The target is the regulatory protein RecX from Actinomycetes.

Target sequence: MRKAEEPPADRPGEDADPESVARKILLDQLSIKARSRKELEDRLAKKDVPEEVATRLLDRFEEVGLVDDEAFARAWVESRQRSRGLARSAIAVELRRKGIADETAKEVLAEVDPGDEEAAARQLVRRKLRSMKGLDEQVAARRLVGMLARKGYSAGLAYAVVRQELALQEDEY

Starting minibinder sequence: DEIARFLIRQFDLLERRIRRSSGSGPSPAEERLEAALDIFAEMVEDSGDESAFEAIRIMRRAVSRAIQ

Structure prediction before any mutation:
Amino acid sequence: MRKAEEPPADRPGEDADPESVARKILLDQLSIKARSRKELEDRLAKKDVPEEVATRLLDRFEEVGLVDDEAFARAWVESRQRSRGLARSAIAVELRRKGIADETAKEVLAEVDPGDEEAAARQLVRRKLRSMKGLDEQVAARRLVGMLARKGYSAGLAYAVVRQELALQEDEY
Amino acid sequence: DEIARFLIRQFDLLERRIRRSSGSGPSPAEERLEAALDIFAEMVEDSGDESAFEAIRIMRRAVSRAIQ
């Protein structure tokens, strides 16, 4: 019985099937850290993976949770709150840049406890106040409110937190 | 090794989600988990990663033994 002409081992990986190349890229990238679907699409495009292949493969990865923008968004929110003290509105901007759908971002950010957000603002103010000893109170207040605004805190919360923390400093005299 | 750890982590998360939402789902959790493992296996089959392949076999056995 004759097999093909010669079942030689001289077919080492042909120039790869684009799908096989894409699967390896995705698995390697995801094994390093969580990635949004948009980040993975961009990486596949940079590697010249045809768009139709990338879409089909990412759809299958999403189907089984290997790519999961909701999980990515949750991890991102936890990280940015903990490391940078960002308010929800600032994190929402970051999530949009990562390609997270507005509905997903709203759901994930709704899980943030408003008390935790207020506590983060107080912590930022207390930390910054240590470098402001001797400053005029109105100058310190403006700078602290500005800092909180850049981190996405509402004006009402920022003013309330700053006033409370400055009053506590005066009571210690 | 890294891919195997990733797959195990993602499967654990998937299992928790499926079991949390099951009870009113159209199919048993085990069937959904086995379907997901079939896709995991497809994704790694031509990678040459022995650790990833073995992790999938172990997870597949665990799902099969969870029958009641």
């Amino acid at each position: 019985m004759r097999k093909a002409e010669e079942p030689p081992a001289d077919r080492p990986g042909e120039d790869a099937d684009p799908e096989s190349v894409a699967r390896k890229i995705l698995l390697d990238q995801l094994s390093i850290k969580a990635r949004s679907r948009k980040e993975l699409e961009d990486r596949l495009a940079k590697k010249d993976v045809p768009e139709e292949v990338a879409t089909r493969l990412l759809d299958r990865f999403e189907e089984v949770g290997l790519v999961d923008d909701e999980a990515f968004a949750r991890a991102w929110v936890e990280s940015r709150q903990r490391s940078r003290g960002l308010a929800r509105s600032a994190i929402a901007v970051e999530l949009r840049r990562k390609g997270i759908a507005d509905e997903t971002a709203k759901e994930v950010l709704a899980e943030v406890d408003p008390g935790d957000e207020e506590a983060a603002a107080r912590q930022l103010v207390r930390r910054k106040l240590r470098s402001m000893k001797g400053l005029d109170e109105q100058v310190a207040a403006r700078r602290l409110v500005g800092m909180l605004a850049r981190k996405g805190y509402s004006a009402g919360l920022a003013y309330a937190v700053v006033r409370q923390e400055l009053a506590l400093q005066e009571d210690e005299y | 090794d890294e891919i195997a750890r990733f797959l195990i982590r993602q499967f654990d998360l998937l299992e928790r989600r499926i079991r949390r939402s099951s009870g009113s789902g159209p199919s048993p959790a085990e069937e959904r988990l086995e379907a997901a493992l079939d896709i995991f296996a497809e994704m790694v089959e031509d990678s040459g990663d022995e650790s990833a392949f073995e992790a999938i076999r172990i997870m597949r056995r665990a799902v099969s033994r969870a029958i009641q």

Every structure and every effect on binding described here is a computer prediction, not a measurement.

The first mutant makes the swap Leu14→Glu in the starting design, which serves as the baseline until a mutant outscores it. Leu14, on the binder's helix 1, rests against the target's Val64. The mutant scores far below the baseline and is dropped. It has no reliably predicted binding mode, probably because a carboxylate pays to shed water beside a valine and finds no polar partner there in return.

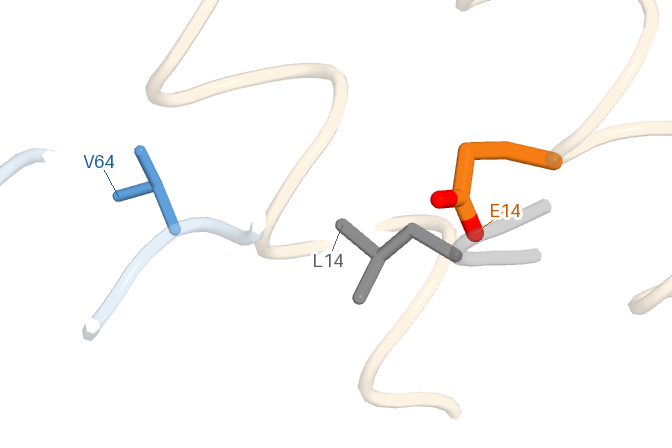
Leu14→Glu beside the target's Val64, with the old side chain in gray, the new one in orange and the target residue in blue. Only one of the repeated predictions is pictured each time, with dashes for its possible hydrogen bonds; the text follows the consensus of the predictions, so the two can differ.

Met43→Thr + Asp46→Gln alters helix 2 and the loop after it. Met43 nestles among the target's Arg23, Leu57, Arg60 and Phe61, while Asp46 forms a hydrogen bond with target Ser20 and a salt bridge with Arg23. This pair scores far below the baseline, and its placement on RecX is uncertain. Threonine may be too short to fill the methionine's space, and glutamine lacks the charge for the salt bridge; either loss could be responsible.

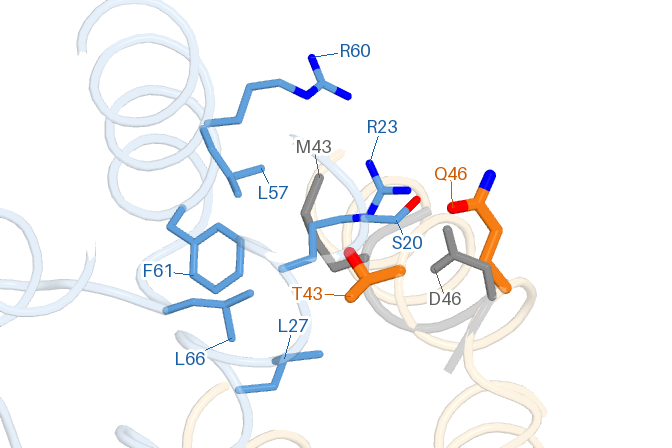
Met43→Thr + Asp46→Gln, overlaid on the baseline pose, with target residues including Ser20, Arg23, Leu57 and Phe61.

The next mutant combines Leu7→Tyr + Phe40→Gly + Glu42→Lys + Met43→Asn. Leu7 grazes the target's Leu66, and Phe40 covers its Val64 and Leu66. Glu42 pairs with target Arg60 while lying near the like-charged Glu19, and Met43 occupies the patch around target Phe61. The score falls far below the baseline, with no dependable model of the complex. Lost nonpolar surface and a positive charge facing Arg60 are both plausible causes.

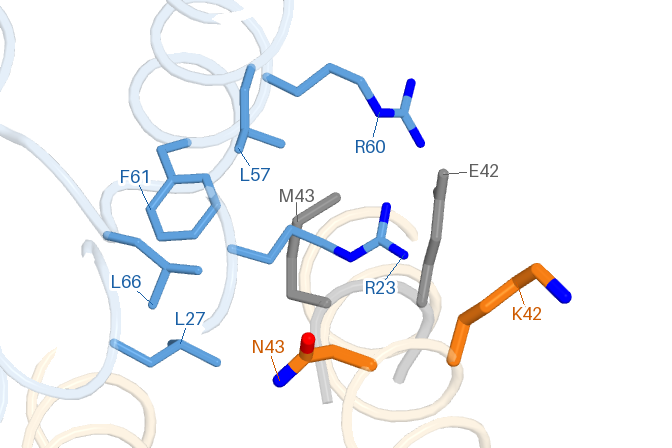
Met43→Asn and Glu42→Lys, superimposed on the baseline pose, near the target's Arg23, Leu57, Arg60 and Phe61.

Ile39→Tyr + Phe40→Ile changes neighbors on helix 2. Both original residues touch the target's Val64, and Phe40 also reaches its Leu66. The mutant scores far below the baseline and cannot be placed with confidence. Since both new side chains remain largely hydrophobic, the result suggests that this surface is sensitive to shape as well as polarity.

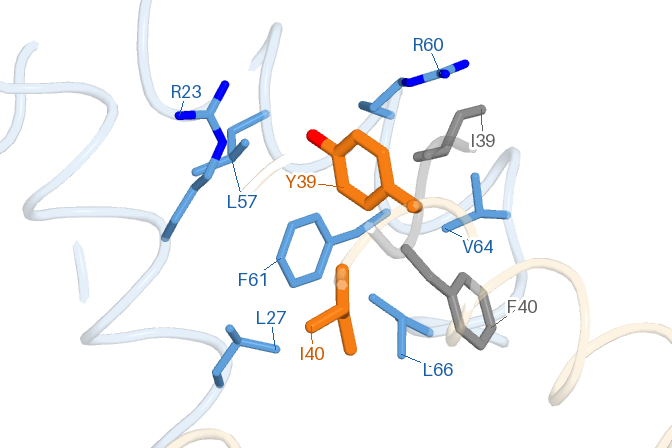
Ile39→Tyr + Phe40→Ile among target residues including Arg60, Phe61, Val64 and Leu66.

Glu2→Ser + Leu7→Gln + Arg9→Gln + Leu14→Asp lies entirely within helix 1. Glu2 and Leu7 brush the target's Ser31 and Leu66, respectively, Arg9 has no lasting partner, and Leu14 meets target Val64. Together the swaps score far below the baseline, and no clear binding mode emerges. An acid at position 14 is the natural suspect, given the effect of glutamate there, although the other swaps may contribute.

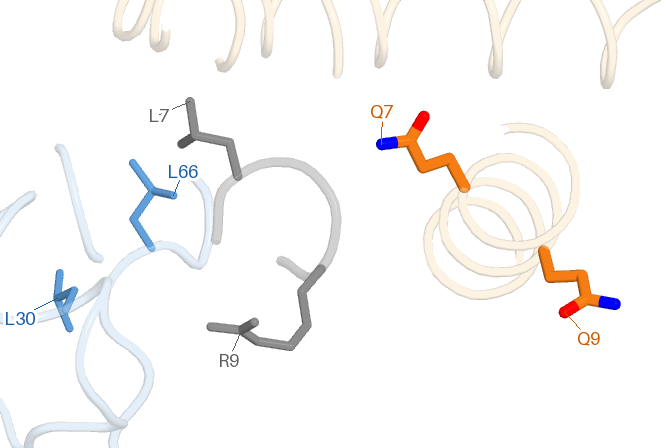
Arg9→Gln and Leu7→Gln, overlaid on the baseline pose, with the target's Leu30 and Leu66.

Arg32→Gln replaces a helix 2 residue that makes no persistent contact with RecX. This mutant scores about level with the baseline, which is retained. Glutamine finds no partner either, so the charge at this position appears to matter little.

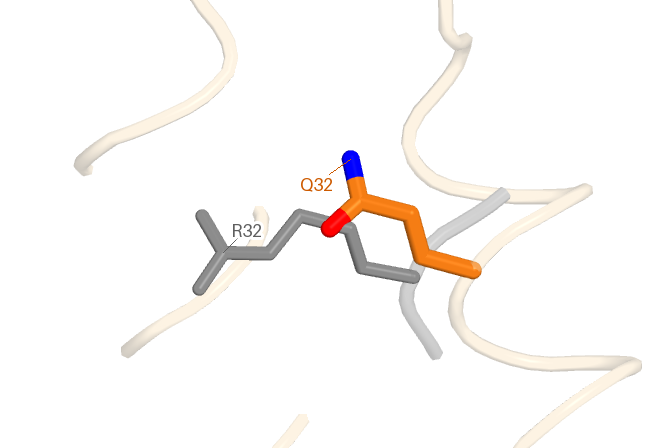
Arg32→Gln, with no target residue near enough to be drawn.

In Phe6→Ile + Ala36→Phe + Glu42→Tyr + Asp46→Ala, the swaps span the interface. Phe6 on helix 1 lies against the target's Leu30, Ser31 and Leu66, and Ala36 on helix 2 against its Val64. Glu42 and Asp46 form the salt bridges to target Arg60 and Arg23. The combination scores far below the baseline and yields no trustworthy pose. It removes those charge pairs, shrinks one packing residue and greatly enlarges another, so the cause cannot be narrowed down.

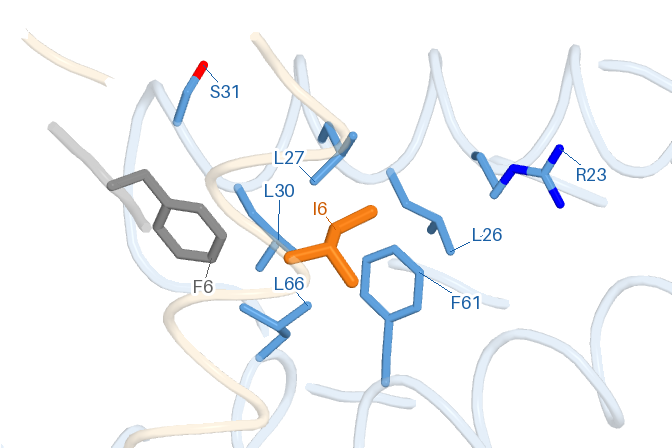
Phe6→Ile, superimposed on the baseline pose, with target residues including Leu27, Leu30, Ser31 and Leu66.

Ile39→Leu + Met43→Leu exchanges the helix 2 residue beside target Val64 and the one among target Arg23, Leu57, Arg60 and Phe61. The mutant scores below the baseline. Leu39 touches Arg60 as well as Val64, whereas Leu43 keeps only Arg23 and Phe61. Leucine's shorter reach may explain the lost contacts at position 43, but this pair does not show which swap lowers the score.

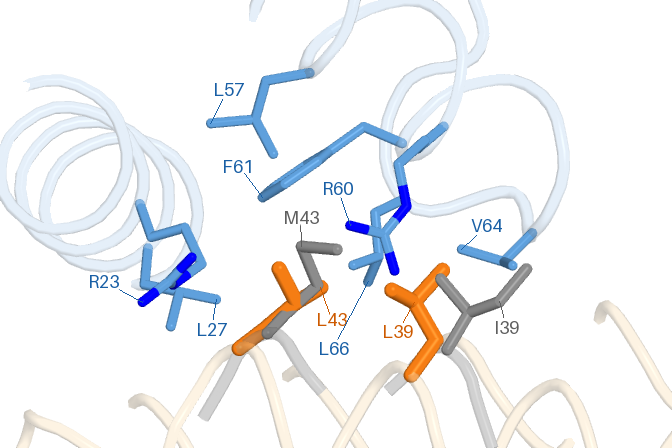
Ile39→Leu + Met43→Leu near the target's Arg23, Leu57, Arg60, Phe61 and Val64.

Phe6→Gln + Arg17→Lys returns to helix 1, where Phe6 contacts the target's Leu30, Ser31 and Leu66 and Arg17 forms a salt bridge with its Asp68. The score comes in below the baseline. Lys17 keeps the bridge and adds a hydrogen bond to the backbone of target Gly65, but Gln6 retains only Ser31. The binder shifts, picking up packing against the target's Gly65, Phe61 and Arg23, while its Gln10 leaves Leu66 and its Asp46 loses the bridge to Arg23. Removing the aromatic ring from the target's leucines is a likely cause.

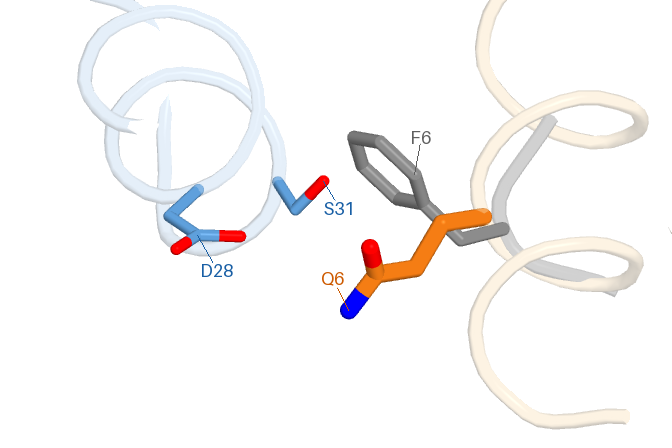
Phe6→Gln, with the baseline binder overlaid on the new pose, beside the target's Asp28 and Ser31.

Met43→Leu + Ser47→Gln changes the methionine in the patch around target Phe61, along with a loop serine that has no stable contact. This mutant scores above the baseline and takes its place. Leu43 again touches only the target's Arg23 and Phe61, but Gln47 now reaches its Lys24 and Leu27. Elsewhere, the binder's Leu7 settles against target Leu66 and Ile39 gains target Glu63. The longer loop side chain plausibly extends the interface, though neither swap is tested alone.

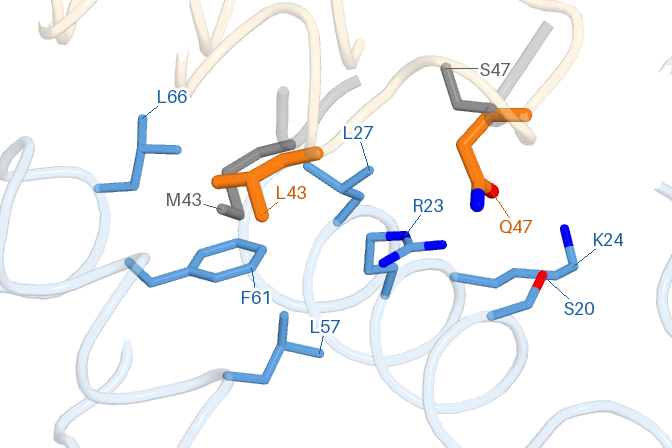
Met43→Leu + Ser47→Gln with target residues including Arg23, Lys24, Leu27 and Phe61.

Ile39→Leu is next made alone on the new baseline, in which Ile39 lies against the target's Arg60, Glu63 and Val64. It scores far below that baseline. Leucine keeps Arg60 and Val64 but loses Glu63. The two side chains are isomers, so the difference probably lies in geometry: isoleucine branches right beside the backbone and leucine one carbon farther out.

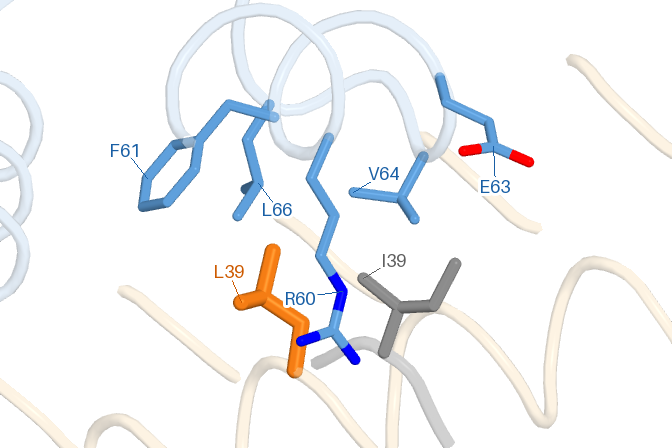
Ile39→Leu beside the target's Arg60, Phe61, Glu63, Val64 and Leu66.

Phe53→Leu alters helix 3, at a residue with no sustained contact to RecX. The mutant scores above the baseline, and the swap is carried forward. Leu53 has no sustained contact either, so the interface does not explain the gain. An effect on the packing of the binder's own helices is one possibility.

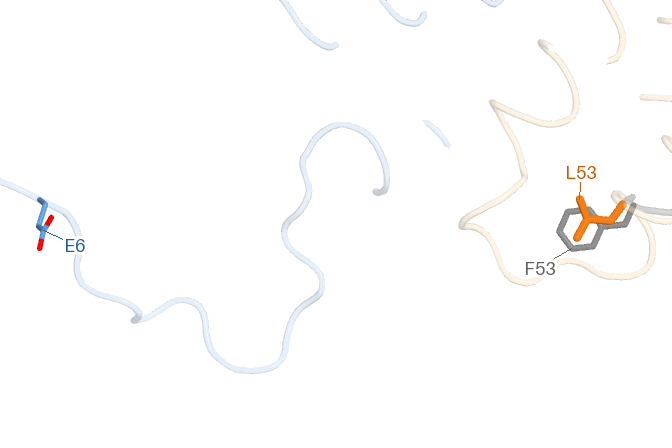
Phe53→Leu, shown with the target's Glu6.

With Leu53 in place, Ile39→Leu comes up again, the isoleucine still touching the target's Arg60, Glu63 and Val64. Once more the score is far below the baseline, and once more the Glu63 contact disappears. The repeat supports the inference that isoleucine's particular shape suits this site.

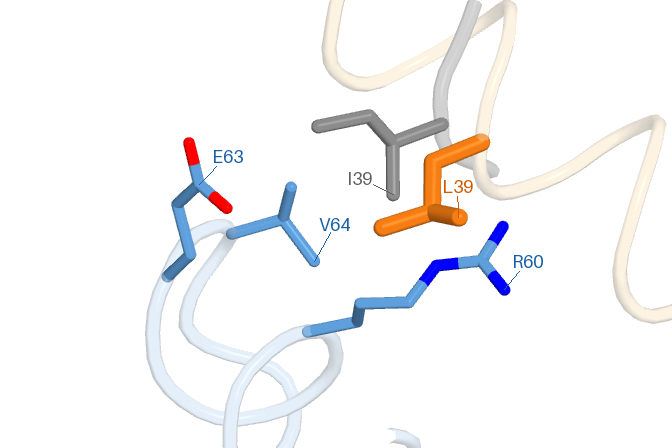
Ile39→Leu with the target's Arg60, Glu63 and Val64.

Phe6→Pro + Asp46→Asn replaces the ring that meets target Leu30, Ser31 and Leu66, and the loop acid that engages target Ser20 and Arg23 near the target's like-charged Asp17. The mutant scores far below the baseline, with no convincing pose. Proline removes the aromatic surface and may distort helix 1, while asparagine has aspartate's size but cannot form its salt bridge.

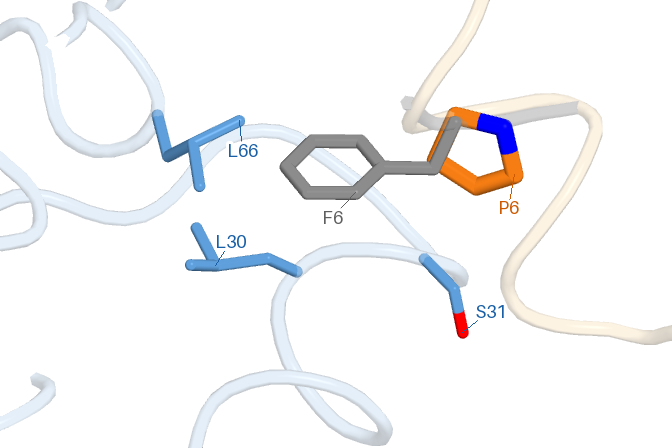
Phe6→Pro, overlaid on the baseline pose, near the target's Leu30, Ser31 and Leu66.

Ile39→Pro revisits the helix 2 position facing the target's Arg60, Glu63 and Val64. Its score lands far below the baseline, and the complex is no longer modelled with confidence. Proline cannot donate a backbone hydrogen bond, so it probably disturbs the helix besides giving up isoleucine's fit.

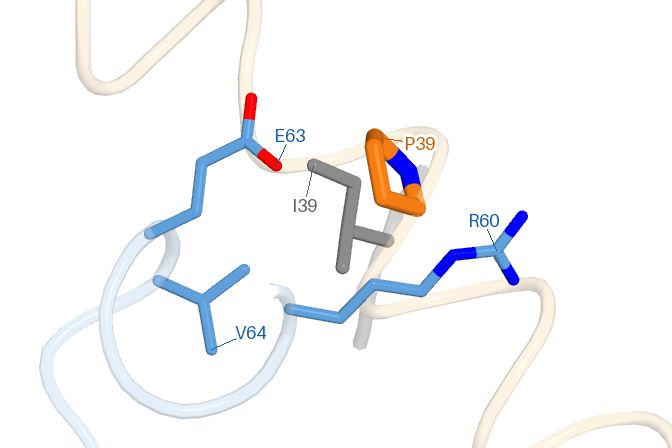
Ile39→Pro next to the target's Arg60, Glu63 and Val64.

Asp46→Gln changes only the loop residue that hydrogen-bonds to target Ser20 and pairs with target Arg23. The mutant scores far below the baseline. Gln46 merely skims both partners, although the binder's Leu14 regains its packing against target Val64. A short, charged side chain seems to be worth more here than any relief from repulsion by the target's Asp17.

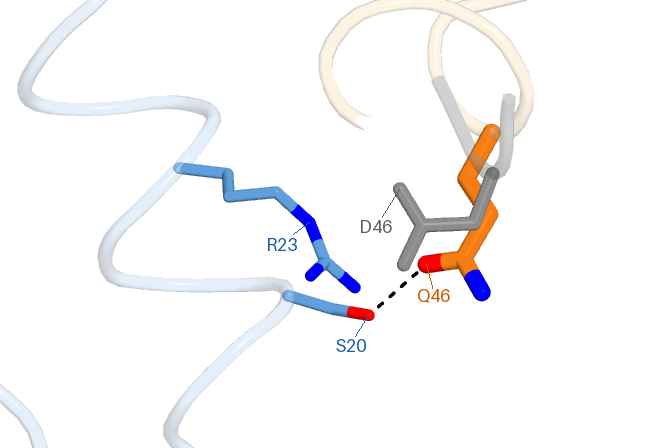
Asp46→Gln beside the target's Ser20 and Arg23.

Glu2→Arg + Leu13→Arg + Ser21→Ala + Phe40→Met alters helices 1 and 2. Glu2 only grazes target Ser31, Leu13 and Ser21 have no regular partners, and Phe40 covers target Val64 and Leu66. Scoring above the baseline, this mutant replaces it. Arg2 now rests against Ser31, Arg13 forms a salt bridge with target Asp68, and Met40 preserves the phenylalanine's contacts. Ala21 remains without a partner, and the binder's Leu14 again meets Val64. The new charge pair and methionine's flexibility are plausible contributors, but no single swap can be credited.

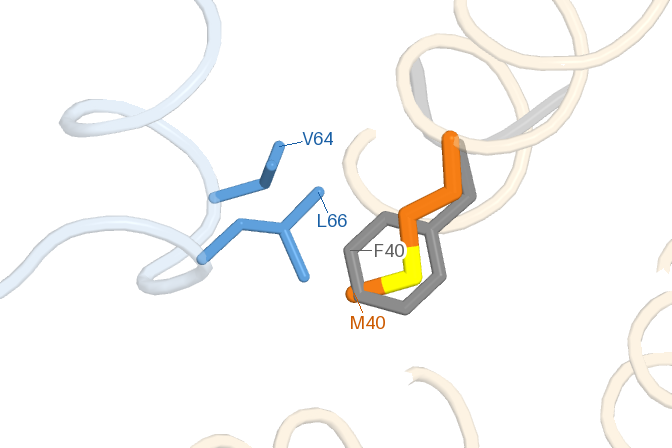
Phe40→Met against the target's Val64 and Leu66.

That mutant is the best design overall. It scores far above the starting design, has a confidently predicted interface, and carries Glu2→Arg + Leu13→Arg + Ser21→Ala + Phe40→Met + Met43→Leu + Ser47→Gln + Phe53→Leu.

Final sequence: DRIARFLIRQFDRLERRIRRASGSGPSPAEERLEAALDIMAELVEDQGDESALEAIRIMRRAVSRAIQ

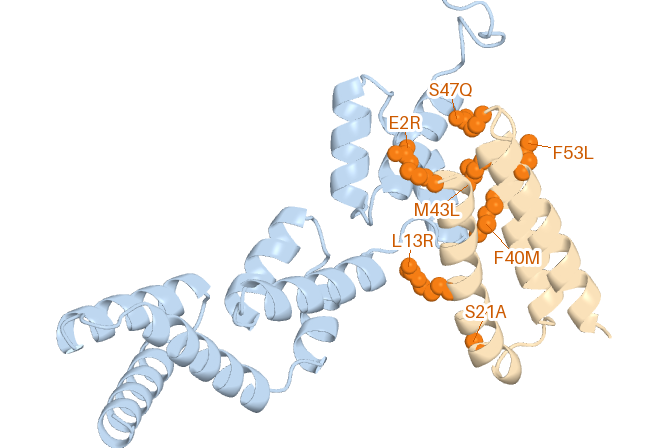
The final complex, with RecX in pale blue, the binder in pale orange and the side chains that differ from the start as orange spheres.

The predictions favor a binder that covers the target's Leu27, Leu30, Phe61, Val64 and Leu66 with closely fitted nonpolar side chains. Helix 1 supplies Ile3, the aromatic Phe6, Leu7 and Leu14, while helix 2 supplies Ala36, Ile39, Met40, Leu43 and Val44. The evidence for shape is clearest at binder position 39, where isoleucine is strongly preferred even to leucine. Phenylalanine or methionine is accommodated at position 40, and methionine or leucine at 43.

Around this patch, the favored designs complement the target's charges. The binder's Asp46, facing target Ser20 and Arg23, is the best supported of these residues. Glu42 pairs with target Arg60, and a helix 1 arginine pairs with target Asp68, from position 17 at the start and 13 in the final model. Glutamine at binder position 47 accompanies a predicted gain, and leucine at 53 brings one without any steady contact.

The predictions argue most directly against an acid at binder position 14, leucine or proline at 39, and glutamine at 46. On the weaker evidence of combined swaps, they also disfavor giving up the ring at 6, placing glycine or isoleucine at 40, and putting a small polar side chain at 43.